# Side-chain swaps in a minibinder against a RES domain protein

The surface covered by the binder, on a RES domain-containing protein from Gammaproteobacteria, centred on a largely nonpolar helix. Beside it lay strands bearing histidine and tyrosine, loops with exposed backbone, and a C-terminal stretch rich in bulky side chains.

The target sequence was: MTLAYRVADRRHPLFDGGGAALRGARWNSVGRRVIYACDTLAGAMLEVLAHLPTTRFPRHHAYIRIEIPAAVSCLTADLTELPDWSAPESPAARRYGDRWLGERRACVLHVPSVIVPEGCNLLINPLHPEFEHLRASAPLDLHWDARLFGSDV

The starting binder, with 68 residues in three helices, was: HKFSISDEEIIEFFKQFNDVITEKILDELDKFIKKALENNTNPELKKRFKSILRIVKYLKKLLKKAKQ

Backbone model:
């Protein structure tokens, strides 16, 4: 059993890969459904903080916890064939991810992170036959603890 | 490519996760950010990481006060 965490804008489904398909990302072209997750919640938060746009400040973040059974197929990206995967908008990383998605060799791909070197990012292919075995929580809502923010007036 | 992020924006992000902000999460963020600062040469990204780290340290202080 592997646990993963995804932090994203709750106004959209968090477990269908639609967000990545809409905009593209490091490991996928526009139009390709894939779910980006991290093996720690802190890592997932930092990934979002590192890439937050300053011209549009989203206020609708939530997270899900993803349970990945041990029987689900997993691969690890072969970095020896991806020397510039860490470059901004790396074409090699995007081609690698697109090929992996199209071939459906595994449901999960472990990829490195430029942001959290000791954590692992995971890609999950929602079109893989084994995807039905994964379980995700409902989006976990924020509950204000007034002691942290609301009572300092 | 990235514009700078303000302290207010970082705080607003953390307010969205208020019920899960614990000492453990803040300590993990502190560790990851410090590691990222060691490994990154992009000045704009380093500026963003320094701002996030400052806010993380501020939240750790607030959490200690809230436990009194």
């Amino acid at each position: 059993m592997t646990l993963a965490y995804r932090v994203a804008d709750r106004r959209h489904p968090l477990f269908d890969g639609g967000g990545a398909a809409l905009r593209g990302a490091r490991w996928n072209s526009v139009g390709r459904r894939v779910i980006y997750a991290c093996d720690t919640l802190a890592g997932a938060m930092l990934e979002v903080l590192a890439h937050l746009p300053t011209t549009r400040f989203p206020r609708h973040h939530a997270y899900i916890r993803i349970e990945i059974p041990a029987a689900v197929s997993c691969l690890t990206a072969d970095l020896t064939e991806l020397p510039d995967w860490s470059a901004p908008e790396s074409p090699a990383a995007r081609r690698y991810g697109d090929r992996w998605l199209g071939e459906r060799r595994a449901c999960v791909l472990h990829v490195p992170s430029v942001i959290v070197p000791e954590g692992c990012n995971l890609l999950i292919n929602p079109l893989h036959p084994e995807f039905e075995h994964l379980r995700a929580s409902a989006p976990l809502d924020l509950h204000w603890d007034a002691r942290l923010f609301g009572s300092d007036v | 490519h990235k514009f700078s992020i303000s302290d207010e924006e970082i705080i607003e992000f953390f307010k969205q996760f208020n019920d899960v902000i614990t000492e453990k999460i803040l300590d993990e963020l502190d560790k990851f950010i410090k590691k990222a600062l060691e490994n990154n040469t992009n000045p704009e990204l380093k500026k963003r990481f320094k701002s996030i780290l400052r806010i993380v340290k501020y939240l750790k202080k607030l959490l200690k006060k809230a436990k009194q």

All structures and binding outcomes described here were computed by a model, and none was measured. Each variant was made from, and compared with, the best design so far, called the parent. Residues belong to the binder unless assigned to the target.

## E12H, K15I, F17S and E28M

The variant combining E12H, K15I and F17S in helix 1 with E28M in helix 2 came out far behind in the prediction. It could not be placed reliably on the target. In the parent, F17 filled a pocket formed by target V7, M45, H61, A62, Y63 and L142. A small, polar serine would plausibly leave this empty, although the four swaps could not be separated.

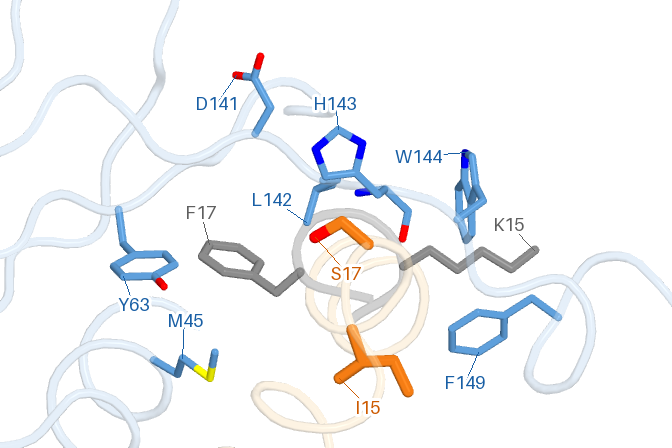
F17S and K15I laid onto the parent's pose near target M45, Y63, W144 and F149, with old side chains gray, new ones orange and target residues blue. These views use one predicted model apiece and draw its polar contacts as dashes; the discussion ignores those that don't recur across predictions.

## L29W

L29W, in helix 2, fell behind the parent. Leucine had touched target A42, whereas tryptophan also reached target M45 and L46 and hydrogen-bonded to the A42 backbone. However, F13, Q16 and N18 lost contacts, suggesting that the larger ring was accommodated at a cost elsewhere.

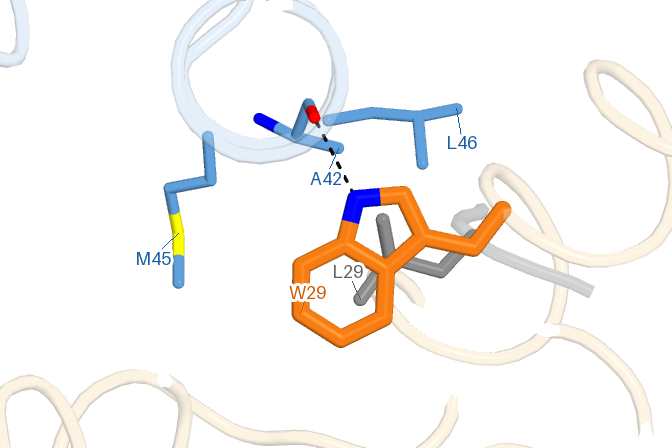
L29W beside target A42, M45 and L46.

## E12W, K15N, F17V and N39Y

Together, E12W, K15N, F17V and N39Y finished far behind. Valine reached only target M45 and Y63 within the pocket, and Q16 lost its hydrogen bonds to the backbone of target H60 and H61. These losses probably outweighed the wider contacts of W12 and Y39.

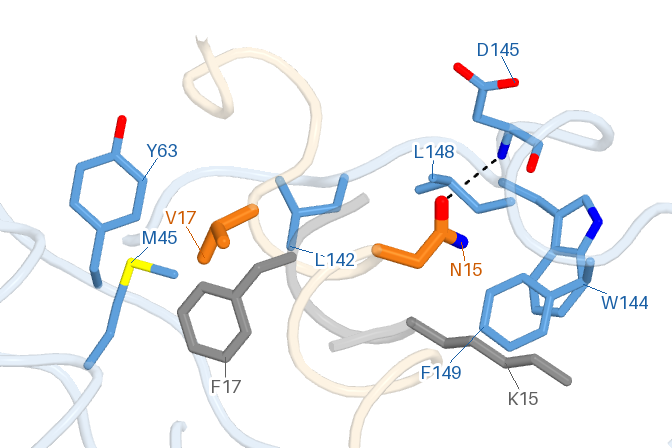
F17V and K15N near target M45, Y63, W144 and F149.

## E12M, F17Q, F32V and N39I

The prediction put the combination of E12M, F17Q, F32V and N39I behind the parent. The binder adopted a different pose, with Q17 outside the pocket and hydrogen-bonded to target H143, and M12 without a stable partner. Glutamine may have been too polar for the pocket, but its effect was not isolated.

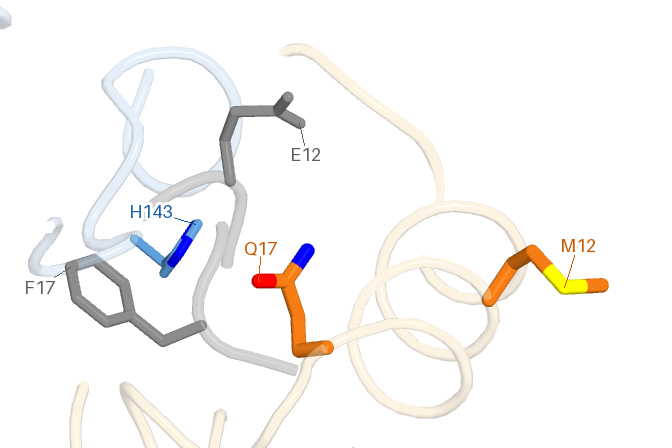
F17Q and E12M with target H143, the parent laid onto the variant's pose.

## K15V

K15V came out level with the parent and was not kept. Valine lay against target W144 and F149 as lysine had, so the positive charge seemed unimportant beside these rings.

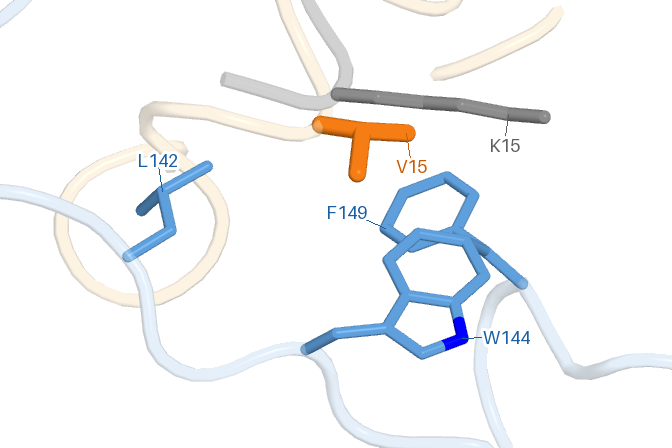
K15V near target L142, W144 and F149.

## D19G

D19G, in the loop after helix 1, came out ahead and became the parent. Aspartate had rested against target H143, while glycine formed a backbone-to-backbone hydrogen bond with it, in place of a bond from N18. I21 also gained contact with target L148. Glycine's flexibility may have let the loop settle more comfortably.

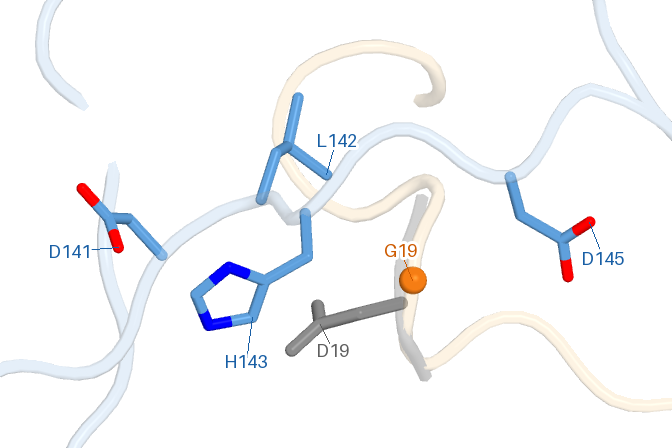
D19G beside target L142, H143 and D145.

## K35M

K35M, in helix 2, left the prediction essentially unchanged and was set aside. A salt bridge to target E118 gave way to nonpolar contact with target P117. Either the ion pair contributed little or the new contact compensated.

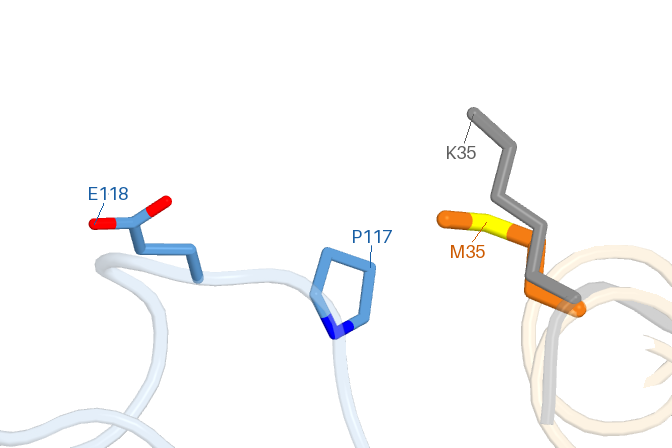
K35M with target P117 and E118.

## E12K, L29A, A36V and N39I

With E12K, L29A, A36V and N39I, the design dropped behind. V36 and I39 met target I115 and P117, respectively, and K12 kept contact with target F57. Alanine, however, only grazed target A42 and L46, where leucine had sat snugly, and the G19 backbone bond disappeared. Either loss could have contributed.

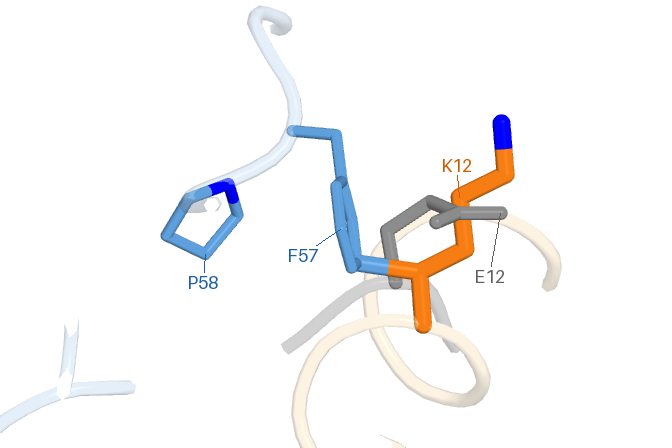
E12K near target F57 and P58.

## L29D

L29D landed far behind, with no dependable placement of the binder. Leucine had covered target A42 and L46, and burying a carboxylate against these nonpolar residues would probably strip away its water without supplying a countercharge.

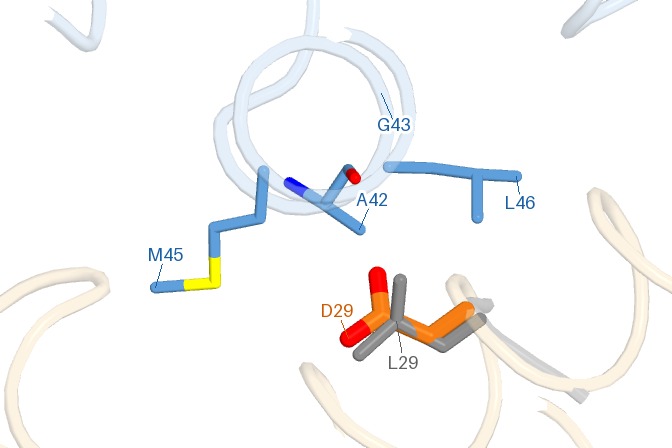
L29D laid onto the parent's pose near target A42, G43, M45 and L46.

## K15A, N18A, I25L and L62R

The set K15A, N18A, I25L and L62R moved ahead in the prediction, and all four were carried forward. Both alanines lay against target W144 and F149, although N18's bond to the target D145 backbone was lost. In helix 2, L25 reached target L41 and M45 as well as A42. In helix 3, R62 exchanged leucine's contact with target L148 for hydrogen bonds to the backbone of target R147 and G150. No single swap could be credited, and the gain came despite losing the G19 backbone bond.

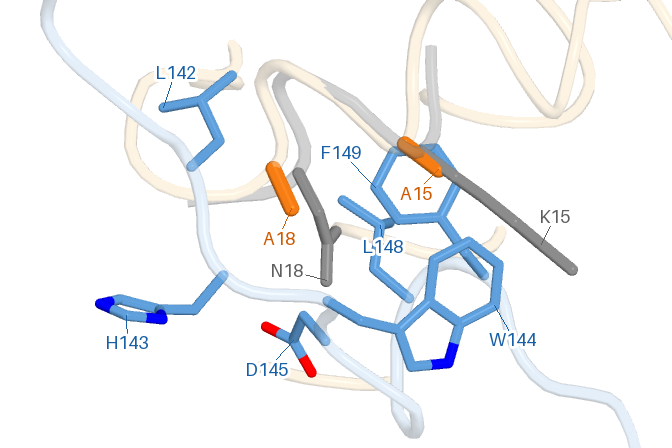
N18A and K15A near target W144, D145 and F149.

## F13R

F13R, in helix 1, trailed the new parent by a wide margin. Phenylalanine had nestled among target V7, M45, V48, L49 and H61. Arginine found no lasting contact and the binder shifted, presumably because this mostly hydrophobic hollow could not accommodate a charge.

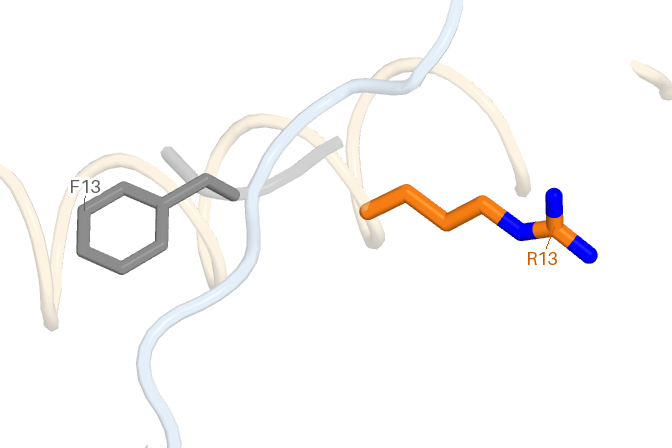
F13R, with the parent laid onto the variant's pose.

## E9Q

E9Q, early in helix 1, came out ahead and was retained. Glutamate had simply touched target T54. Glutamine kept that contact, added target F57 and hydrogen-bonded to the backbone of target T54 and R56. Unlike a carboxylate, its amide can donate hydrogen bonds to backbone carbonyls, which likely explained the gain.

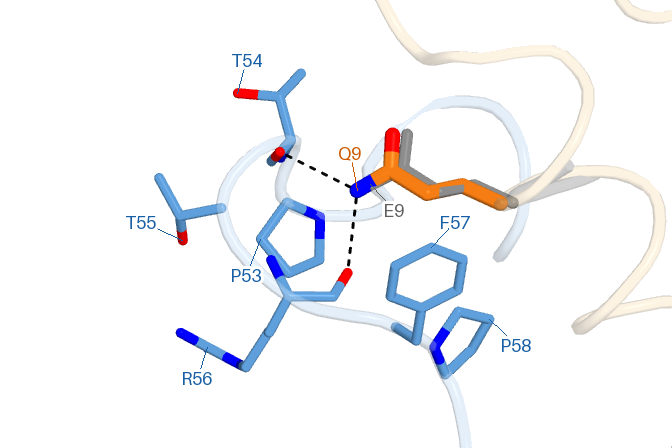
E9Q beside the target loop containing T54, R56 and F57.

## F13L

F13L put the design far behind. Leucine held on to target V48, L49 and H61 and reached P58, but lost target V7, M45 and L52. Q16 also lost its bond to the target H61 side chain. Hydrophobicity alone thus appeared insufficient without the reach of the aromatic ring.

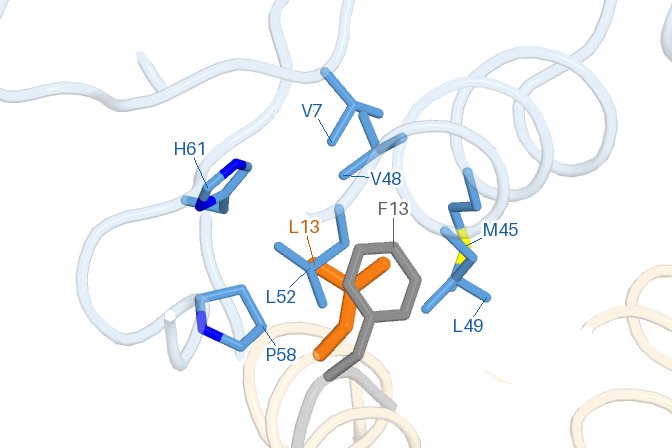
F13L among target V7, M45, V48, L49, L52 and H61.

## L29A

On its own, L29A came out behind. Alanine scarcely reached target A42, and L25 and F32 lost their contacts with that residue too. Alongside the tryptophan and aspartate results, this suggested a site suited to a medium-sized nonpolar side chain.

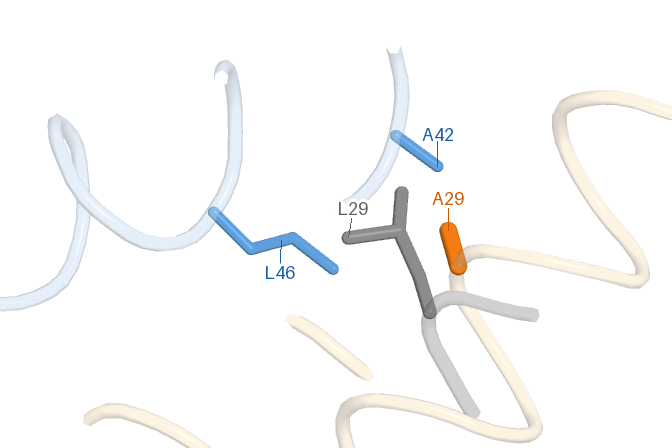
L29A near target A42 and L46.

## E12I

E12I ran about even with the parent and was not adopted. Isoleucine kept glutamate's contacts with target F57 and P58 and added target R59, while Q16 lost its bond to the target H61 side chain. An acidic residue appeared unnecessary here.

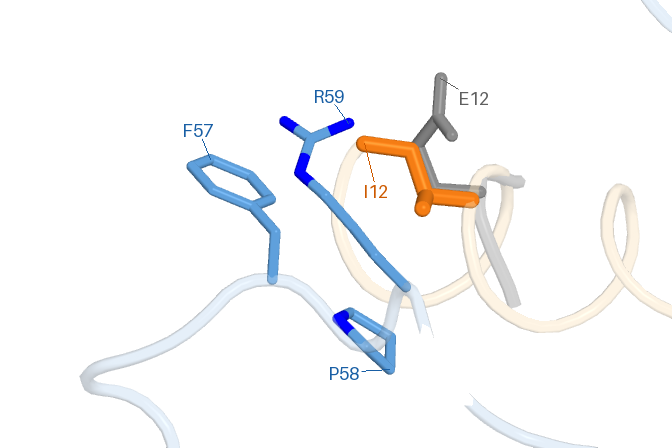
E12I beside target F57, P58 and R59.

## F49L

The prediction hardly distinguished F49L, in helix 3, from the parent, which stayed in place. Leucine gave up the ring's contacts with target A50 and I115 and merely brushed target L46. New contacts from A36, N40 and I52 may have made up the difference.

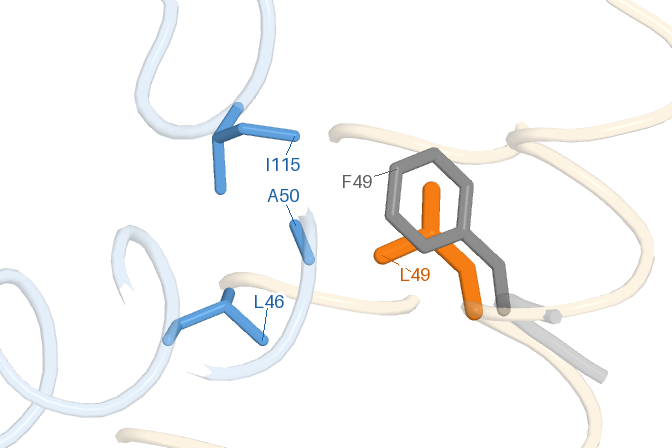
F49L near target L46, A50 and I115.

## R48I

R48I, also in helix 3, came out far behind. Arginine had lain on target A50 and hydrogen-bonded to the backbone of target L49 and L52, where the target helix ends. Isoleucine hardly reached this site and has no side-chain donor, so the lost bonds were the likely cause.

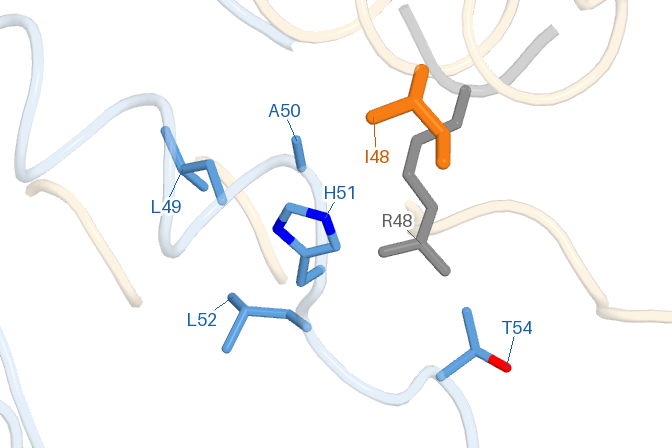
R48I near target L49, A50, H51 and L52.

## The final design and the target's preferences

The best design carried E9Q, K15A, N18A, D19G, I25L and L62R. It came out far ahead of the start in the prediction, with a confidently modelled interface.

Its sequence was: HKFSISDEQIIEFFAQFAGVITEKLLDELDKFIKKALENNTNPELKKRFKSILRIVKYLKKRLKKAKQ

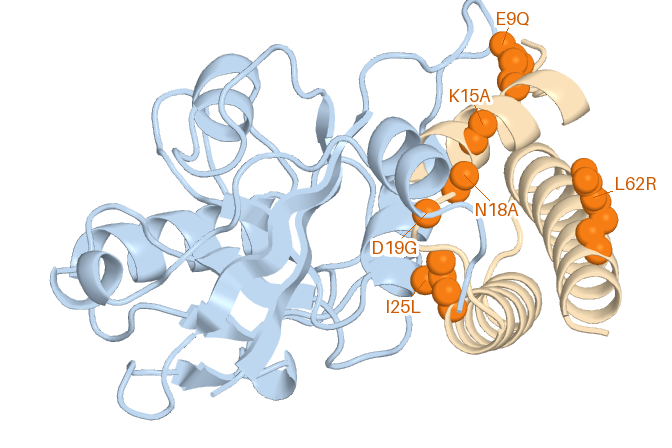
The final complex, with the target pale blue, the binder pale orange and side chains that differ from the start as orange spheres.

The predictions favored a nonpolar core edged by hydrogen bonds to the target's backbone. The core called for phenylalanine at binder position 13 and probably at 17, though the latter was changed only alongside other swaps. Leucine suited position 29, against target A42. At the edge, Q9 and R48 supplied hydrogen-bond donors, as did Q16, which was never itself varied. Glycine was preferred at loop position 19, while A15, A18, L25 and R62 were supported only as a group.

Positions 12, 15, 35 and 49 each tolerated an aliphatic or methionine replacement. The predictions disfavored charge at 13 or 29, a smaller side chain at 13, 29 or probably 17, a very bulky one at 29, and the loss of hydrogen bonding at 48.